Reshaping a nanobody against a BolA-like protein

The target is a eukaryotic BolA-like protein, possibly a single domain of it: MHAALAARLDAVHVKVTDVSGGCGSMFDIEVASEQFEGQSRVKQHRMVNEILKEEIKSMHGLTIRTMTPTQFANKA

The starting binder is a 124-residue nanobody: QVQLQESGGGLVQAGESLRLSCAASGGTSGIGLMGWFRQAPGKEREFVASIVVRRGRTYAMDFVKGRFTISRDNSKNTLYLQMNSLKPEDTAVYYCAAVSIDIDYEYGESQIYWGQGTQVTVSS

Structure prediction before any mutation:
Amino acid sequence: MHAALAARLDAVHVKVTDVSGGCGSMFDIEVASEQFEGQSRVKQHRMVNEILKEEIKSMHGLTIRTMTPTQFANKA
Amino acid sequence: QVQLQESGGGLVQAGESLRLSCAASGGTSGIGLMGWFRQAPGKEREFVASIVVRRGRTYAMDFVKGRFTISRDNSKNTLYLQMNSLKPEDTAVYYCAAVSIDIDYEYGESQIYWGQGTQVTVSS
């Protein structure tokens, strides 16, 4: 997941956390990319879901936070 | 892995200019985002400006917009901050930061590296 998000979104930041205690069924995902500039939150999440569409089939839960590079820099 | 070294700070009068430099060395190939932060005495560190390494897109916070310009020399792995029309309120330690993605991880978080900081003091 991490490498696919980084490569396909040309991301500047990626965080993938298994929040299911190591079971691989629930994930928190944070990603920052220029490709999110000017896009709605819904479309940004759709872009992530499309990249991860096969992995999502086996998940019970998924939280996605998308941001622009500037938004991520402000959080740092 | 990544080492950042700031330079160019000093004491100047209000209205003058300074140019900060940040030389990046070590494992720099994964750096996708670089930026400048500052911390005044007794205050929290605050974001100043950033540049996306690959495409060169920049952003600066409103409190410095039009006065500070961030740029980067790809051939030297060096980040710059041109600070014009300096004010006493700009007095702070300025930090360079870089965000690196390690594509070998299946799970994990990007790494943030910080320089040691360079003091900028603006007297009235």

The site spans the target's N-terminal helix, a loop carrying Asp10, a strand from Val12 to Val16, a patch around Phe27 and Glu34, and a C-terminal helix bearing Phe72. The nanobody's CDR3 loop runs along the strand, while CDR1, CDR2 and part of the framework cover the neighboring surface. Numbering is sequential along each chain and follows no antibody scheme.

All structures and binding outcomes here are computed, and none is measured. In each trial, a script makes a pair of swaps in the incumbent, the best binder so far.

With Gly32Asp and Tyr107Arg installed, the binder is predicted to be far inferior to the starting design. The binder's Tyr107 lies against the target's Val16 and Phe27, a greasy patch that plausibly suits an aromatic ring better than a charge. Gly32, in CDR1, only grazes the target's Val12. The variant has no reliable placement on the target, so its new contacts are unknown.

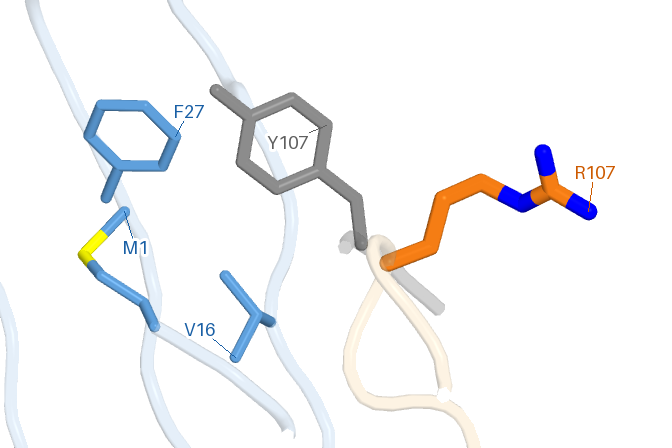
Tyr107Arg, overlaid on the incumbent's pose near the target's Met1, Val16 and Phe27, with the old side chain gray, the new one orange and target residues blue. The close-ups each come from a single predicted structure, whose polar contacts are dashed; the discussion ignores those that don't recur across predictions.

The Tyr59Met and Glu106Leu variant is a worse predicted binder than the incumbent. In CDR2, Tyr59 rests on the target's Thr70, and in CDR3, Glu106 hydrogen bonds to the backbone of the target's Met1. Leucine's side chain cannot make that bond, and methionine lacks tyrosine's flat face. Either could matter, but the modeled pose is too uncertain to say.

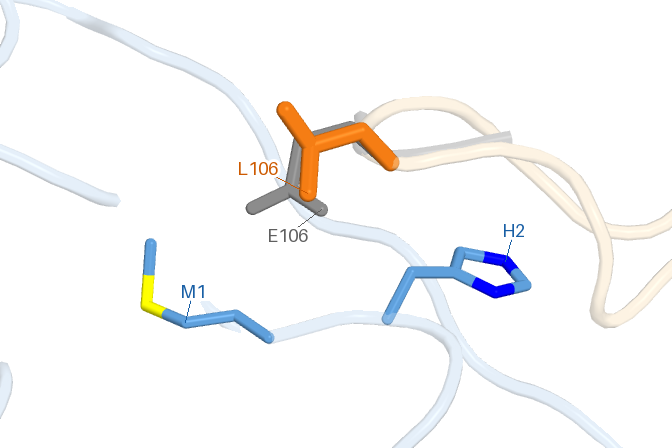
Glu106Leu beside the target's Met1 and His2.

The modeling suggests that Gly32Val with Val99Tyr greatly loosens binding. Val99, at the start of CDR3, makes a compact hydrophobic contact with the target's Phe72. A much larger tyrosine may crowd that ring, while valine restricts the backbone freedom that Gly32 allowed. Both ideas are inferences, since no dependable complex emerges.

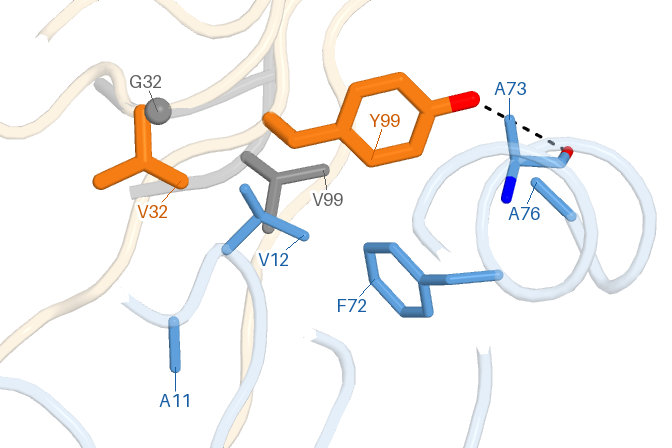
Val99Tyr and Gly32Val near the target's Val12, Phe72 and Ala76.

The predicted effect of Gly32Trp and Ser110Gly on binding is a large reduction. The binder's Ser110 pairs backbone to backbone with the target's Val14, hydrogen bonds to that backbone as well, and both touches and hydrogen bonds to the target's His13. Glycine gives up the hydroxyl and may slacken the pairing. With the pose unresolved, the bulky tryptophan's share is unknown.

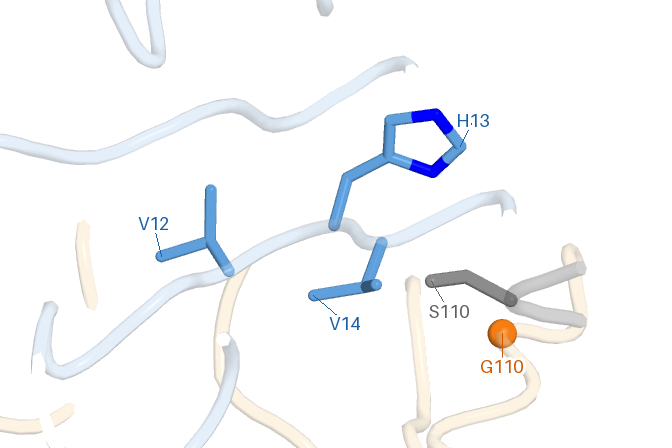
Ser110Gly, overlaid on the incumbent's pose near the target's Val12, His13 and Val14.

Set against the incumbent, Arg57Pro with Glu109Thr is expected to underperform badly. The binder's Glu109 forms a salt bridge with the target's Lys15, which neutral threonine cannot replace. Arg57 only brushes the target's Glu34 and Glu37, but proline could distort the CDR2 backbone around it. The variant's placement is too doubtful to separate these possibilities.

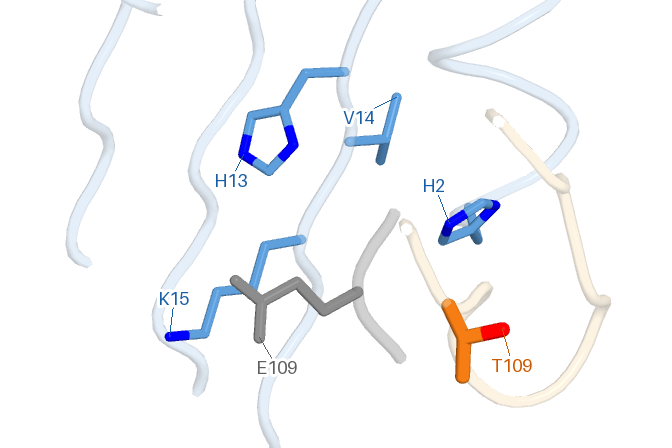
Glu109Thr, overlaid on the incumbent's pose near the target's His13, Val14 and Lys15.

Carrying Leu33Ile and Tyr107Glu, the binder is predicted to be much weaker. Leu33 in CDR1 nestles against the target's Val12 and Phe72, and isoleucine branches closer to the backbone, which could spoil that fit. Glutamate again puts a charge where Tyr107 meets the target's Val16 and Phe27. No trustworthy pose results, but both charges have now accompanied losses at this hydrophobic patch.

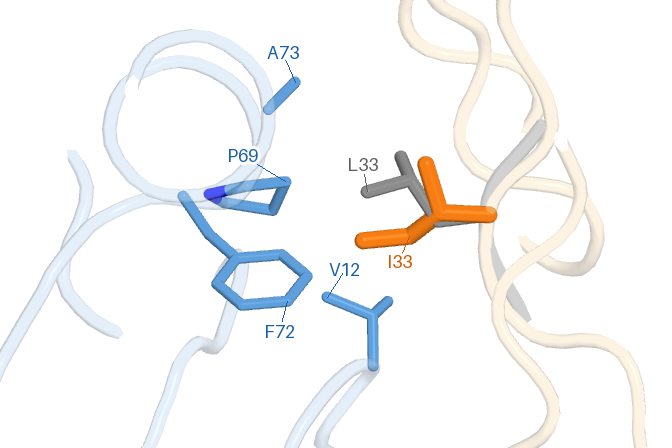
Leu33Ile, overlaid on the incumbent's pose near the target's Val12 and Phe72.

The Ile101Arg and Gly108Lys variant is a far worse binder in the prediction. The binder's Ile101 sits against the target's Ala11, Val12 and His13, and Gly108 shares a backbone hydrogen bond with the target's Val16. Long, charged side chains may be hard to accommodate where the chains approach so closely, though the model cannot place them with confidence.

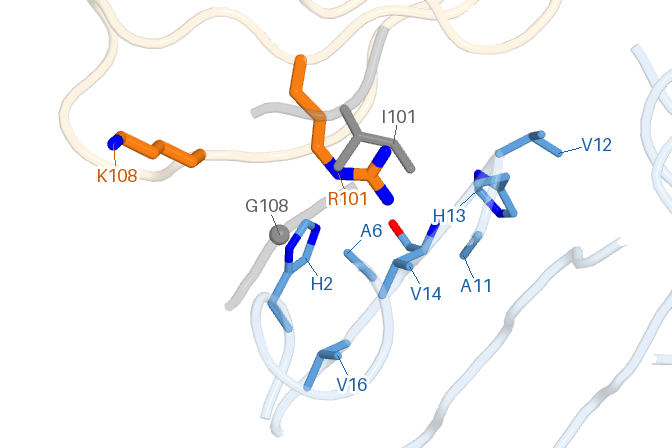
Ile101Arg and Gly108Lys, overlaid on the incumbent's pose near the target's Ala11, Val12, His13 and Val16.

The calculation suggests that Leu33Phe with Arg55Ser loosens binding sharply. Phenylalanine may be too big for Leu33's place against the target's Val12 and Phe72. In CDR2, Arg55 makes a salt bridge with the target's Asp10 and leans on its Glu34, and serine removes that charge. Without a settled pose, neither swap can be singled out.

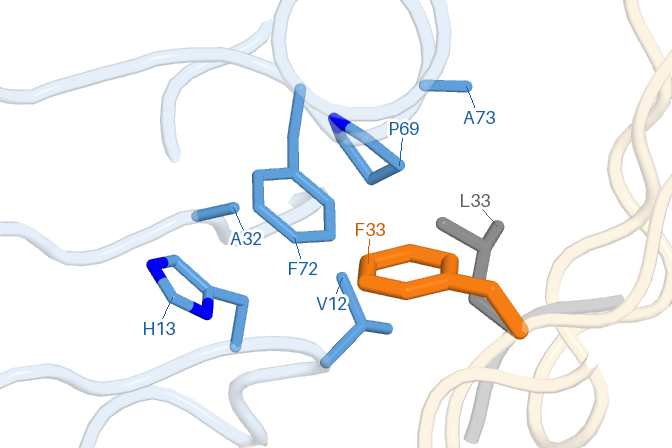
Leu33Phe, overlaid on the incumbent's pose near the target's Val12, Pro69 and Phe72.

The computed effect of Gly32Leu and Glu109Gly is a steep drop in binding. Glycine removes the acid that pairs with the target's Lys15 and adds flexibility between the binder's strand-pairing residues, Gly108 and Ser110. Leucine could in principle meet the target's Val12, but the complex is too uncertain to show it.

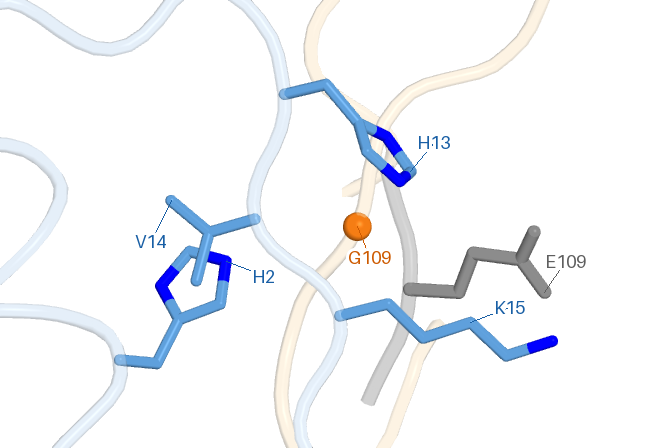
Gly32Leu's partner swap, Glu109Gly, near the target's His13, Val14 and Lys15.

Gly32Arg with Ile112Asp is predicted to fall short of the incumbent. Both original residues make only glancing contact, Gly32 with the target's Val12 and Ile112 with its Phe72 and Ala76. Aspartate may be a poor neighbor for those nonpolar groups, but this variant also lacks a reliable pose, and the contacts do not explain the loss.

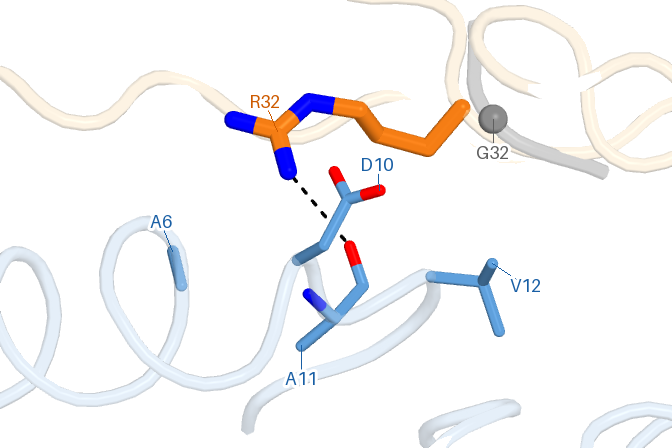
Gly32Arg near the target's Ala6, Asp10, Ala11 and Val12.

With Ile101Met and Gly108Ala in place, the binder is expected to be inferior. These are gentle swaps: methionine keeps a hydrophobic side chain facing the target's Ala11 to His13, and alanine adds just a methyl beside the backbone bond to the target's Val16. The pose still becomes uncertain, hinting that shape matters at one or both positions.

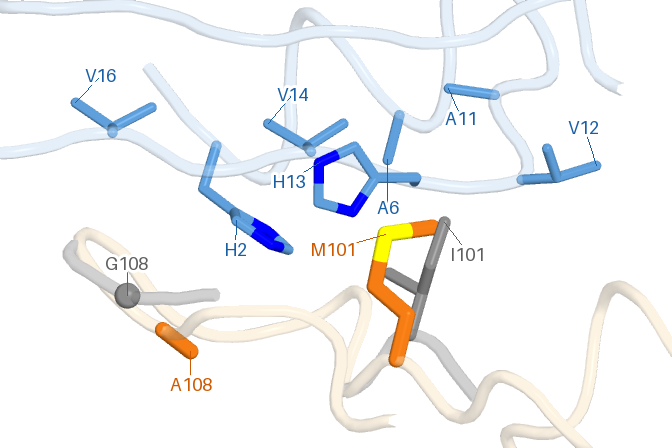
Ile101Met and Gly108Ala near the target's Ala11, Val12, His13 and Val16.

The Tyr59Trp and Glu109Ala variant is modeled as a worse binder than the incumbent. Tryptophan offers the target's Thr70 a larger ring without tyrosine's hydroxyl, and alanine forfeits the salt bridge to the target's Lys15. No firm pose emerges. Every replacement of Glu109 has accompanied a loss, which suggests its charge is useful, although none was tested alone.

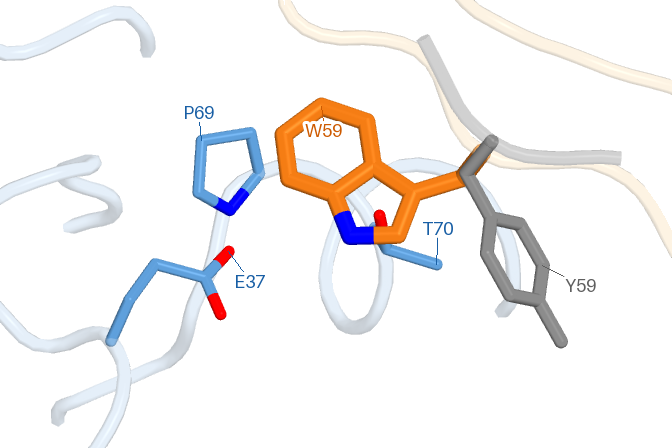
Tyr59Trp, overlaid on the incumbent's pose near the target's Glu37, Pro69 and Thr70.

The modeling suggests that Ser110Thr with Ile112Met weakens binding considerably. Threonine keeps the hydroxyl, but its extra methyl may crowd the close fit with the target's His13 and Val14. Methionine lengthens a side chain that only skimmed the target's Phe72 and Ala76. The variant cannot be placed reliably, so crowding remains a guess.

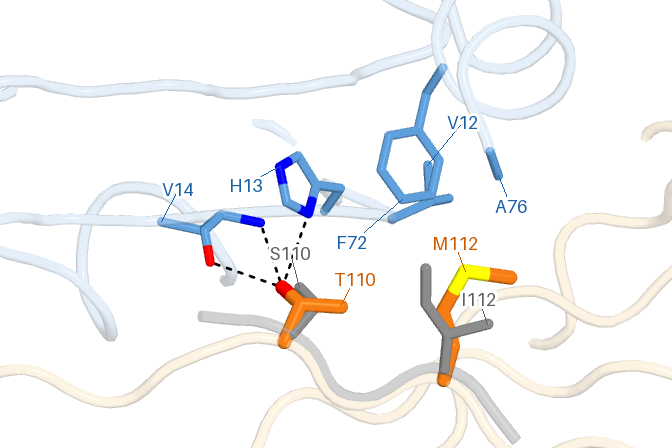
Ser110Thr and Ile112Met near the target's His13, Val14, Phe72 and Ala76.

The predicted effect of Arg55Ser and Tyr105Lys is an improvement in binding. Ser55 gives up arginine's salt bridge to the target's Asp10 and hydrogen bonds to its Glu34, while the binder's Arg54 still pairs with Asp10. Lys105, like the tyrosine, only grazes the target's His2 and Ala3. The new bond may help, though the credit belongs to the pair. Arg55Ser previously lost alongside Leu33Phe, which casts suspicion on the phenylalanine. This variant becomes the incumbent, and both swaps carry forward.

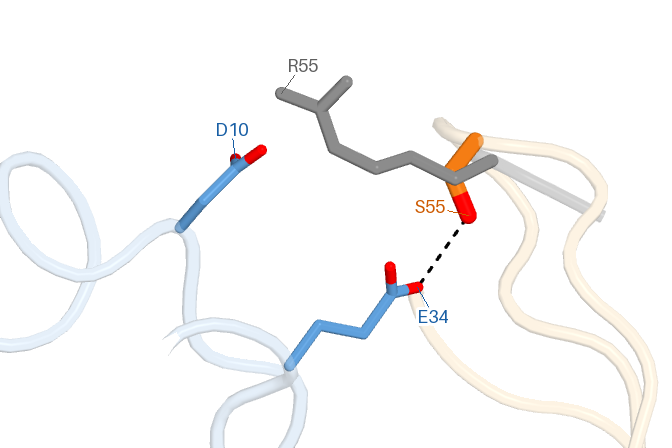
Arg55Ser beside the target's Asp10 and Glu34.

Against the new incumbent, Glu106Thr with Ser110Leu is predicted to underperform by a wide margin. The binder's Glu106 now shares a backbone hydrogen bond with the target's His2, which threonine could in principle keep. Leucine, however, lacks Ser110's hydroxyl and brings bulk to the target's His13 and Val14. The pose is unresolved, but losses with glycine, threonine and leucine suggest this spot wants something both small and polar.

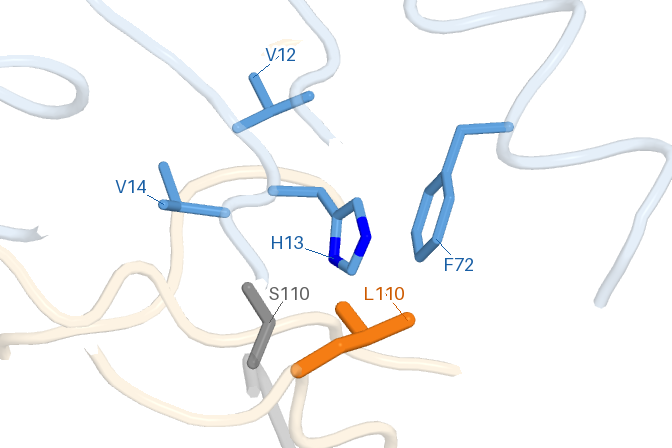
Ser110Leu, overlaid on the incumbent's pose near the target's Val12, His13 and Val14.

With Arg54Leu and Tyr59Ile installed, the binder is computed to be far inferior. Leucine removes the remaining salt bridge to the target's Asp10. In this incumbent, Tyr59 hydrogen bonds to the target's Glu37 as well as resting on its Thr70, and isoleucine has neither hydroxyl nor ring. Losing these polar links could explain the drop, though no credible pose confirms it.

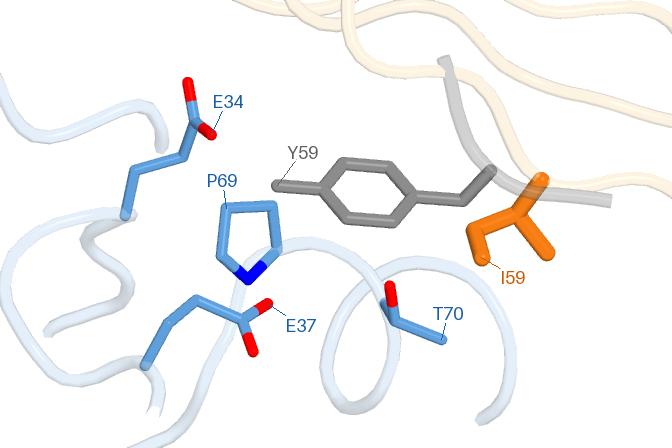
Tyr59Ile near the target's Glu34, Glu37, Pro69 and Thr70.

The Ser55Arg and Lys105Thr variant is a worse predicted binder than the incumbent. The restored arginine lies against the target's Glu34 without serine's hydrogen bond, and it does not recover the salt bridge to the target's Asp10. Thr105 makes only faint contact with the target's His2. This fits a preference for serine at position 55, although position 105 changes too.

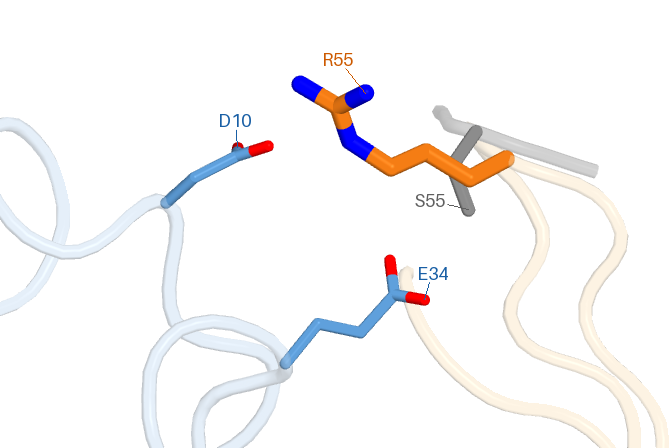
Ser55Arg beside the target's Asp10 and Glu34.

The modeled complex suggests that Gly32Arg with Lys105Ile greatly tightens binding. Where glycine only grazed the target's Val12, Arg32 lies against it and hydrogen bonds to the backbone of the target's Ala6 and Ala11. Ile105 settles against the target's His2, and the binder's Asp102 gains a backbone hydrogen bond to that histidine. Arginine's length and hydrogen-bond donors plausibly reach backbone oxygens that other residues tried here cannot. Yet it lost earlier alongside Ile112Asp, in a different background, so any benefit seems to depend on context. Both swaps are kept.

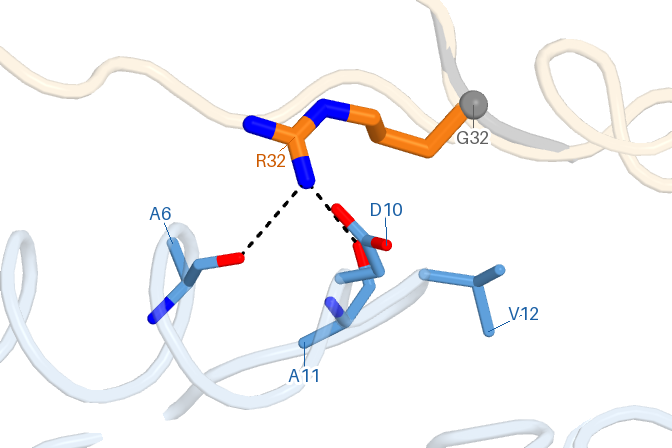
Gly32Arg among the target's Ala6, Asp10, Ala11 and Val12.

The best design overall differs from the start by Gly32Arg, Arg55Ser and Tyr105Ile. It is predicted to bind far better, with moderate confidence in the modeled interface: QVQLQESGGGLVQAGESLRLSCAASGGTSGIRLMGWFRQAPGKEREFVASIVVRSGRTYAMDFVKGRFTISRDNSKNTLYLQMNSLKPEDTAVYYCAAVSIDIDIEYGESQIYWGQGTQVTVSS

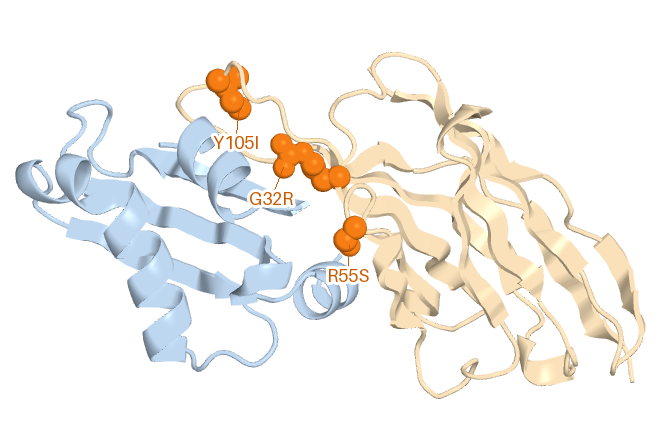
The whole final complex, with the target pale blue, the binder pale orange and the side chains that differ from the start as orange spheres.

For this target, the predictions favor a CDR3 that pairs with the strand: Gly108 against the target's Val16, an acidic Glu109 for its Lys15, and a small, polar Ser110 for its His13 and Val14. They favor hydrophobic support around that pairing, with the binder's Tyr107 covering the target's Val16 and Phe27, Ile101 meeting its Ala11 to His13, and Ile105 on its His2. The target's Phe72 is surrounded by the binder's aliphatic Leu33, Val99 and Ile112, while framework residues Phe37 and Phe47 cover the target's C-terminal end.

Elsewhere, the models favor Arg32 reaching the target's backbone, Arg54 pairing with its Asp10, Ser55 bonding to its Glu34, and an aromatic Tyr59 over its Thr70. They disfavor charges at the binder's hydrophobic positions, larger rings at 33 and 99, added bulk at 108 and 110, and loss of the salt bridges from 54 and 109. Because every swap came with a partner, each of these preferences is an inference.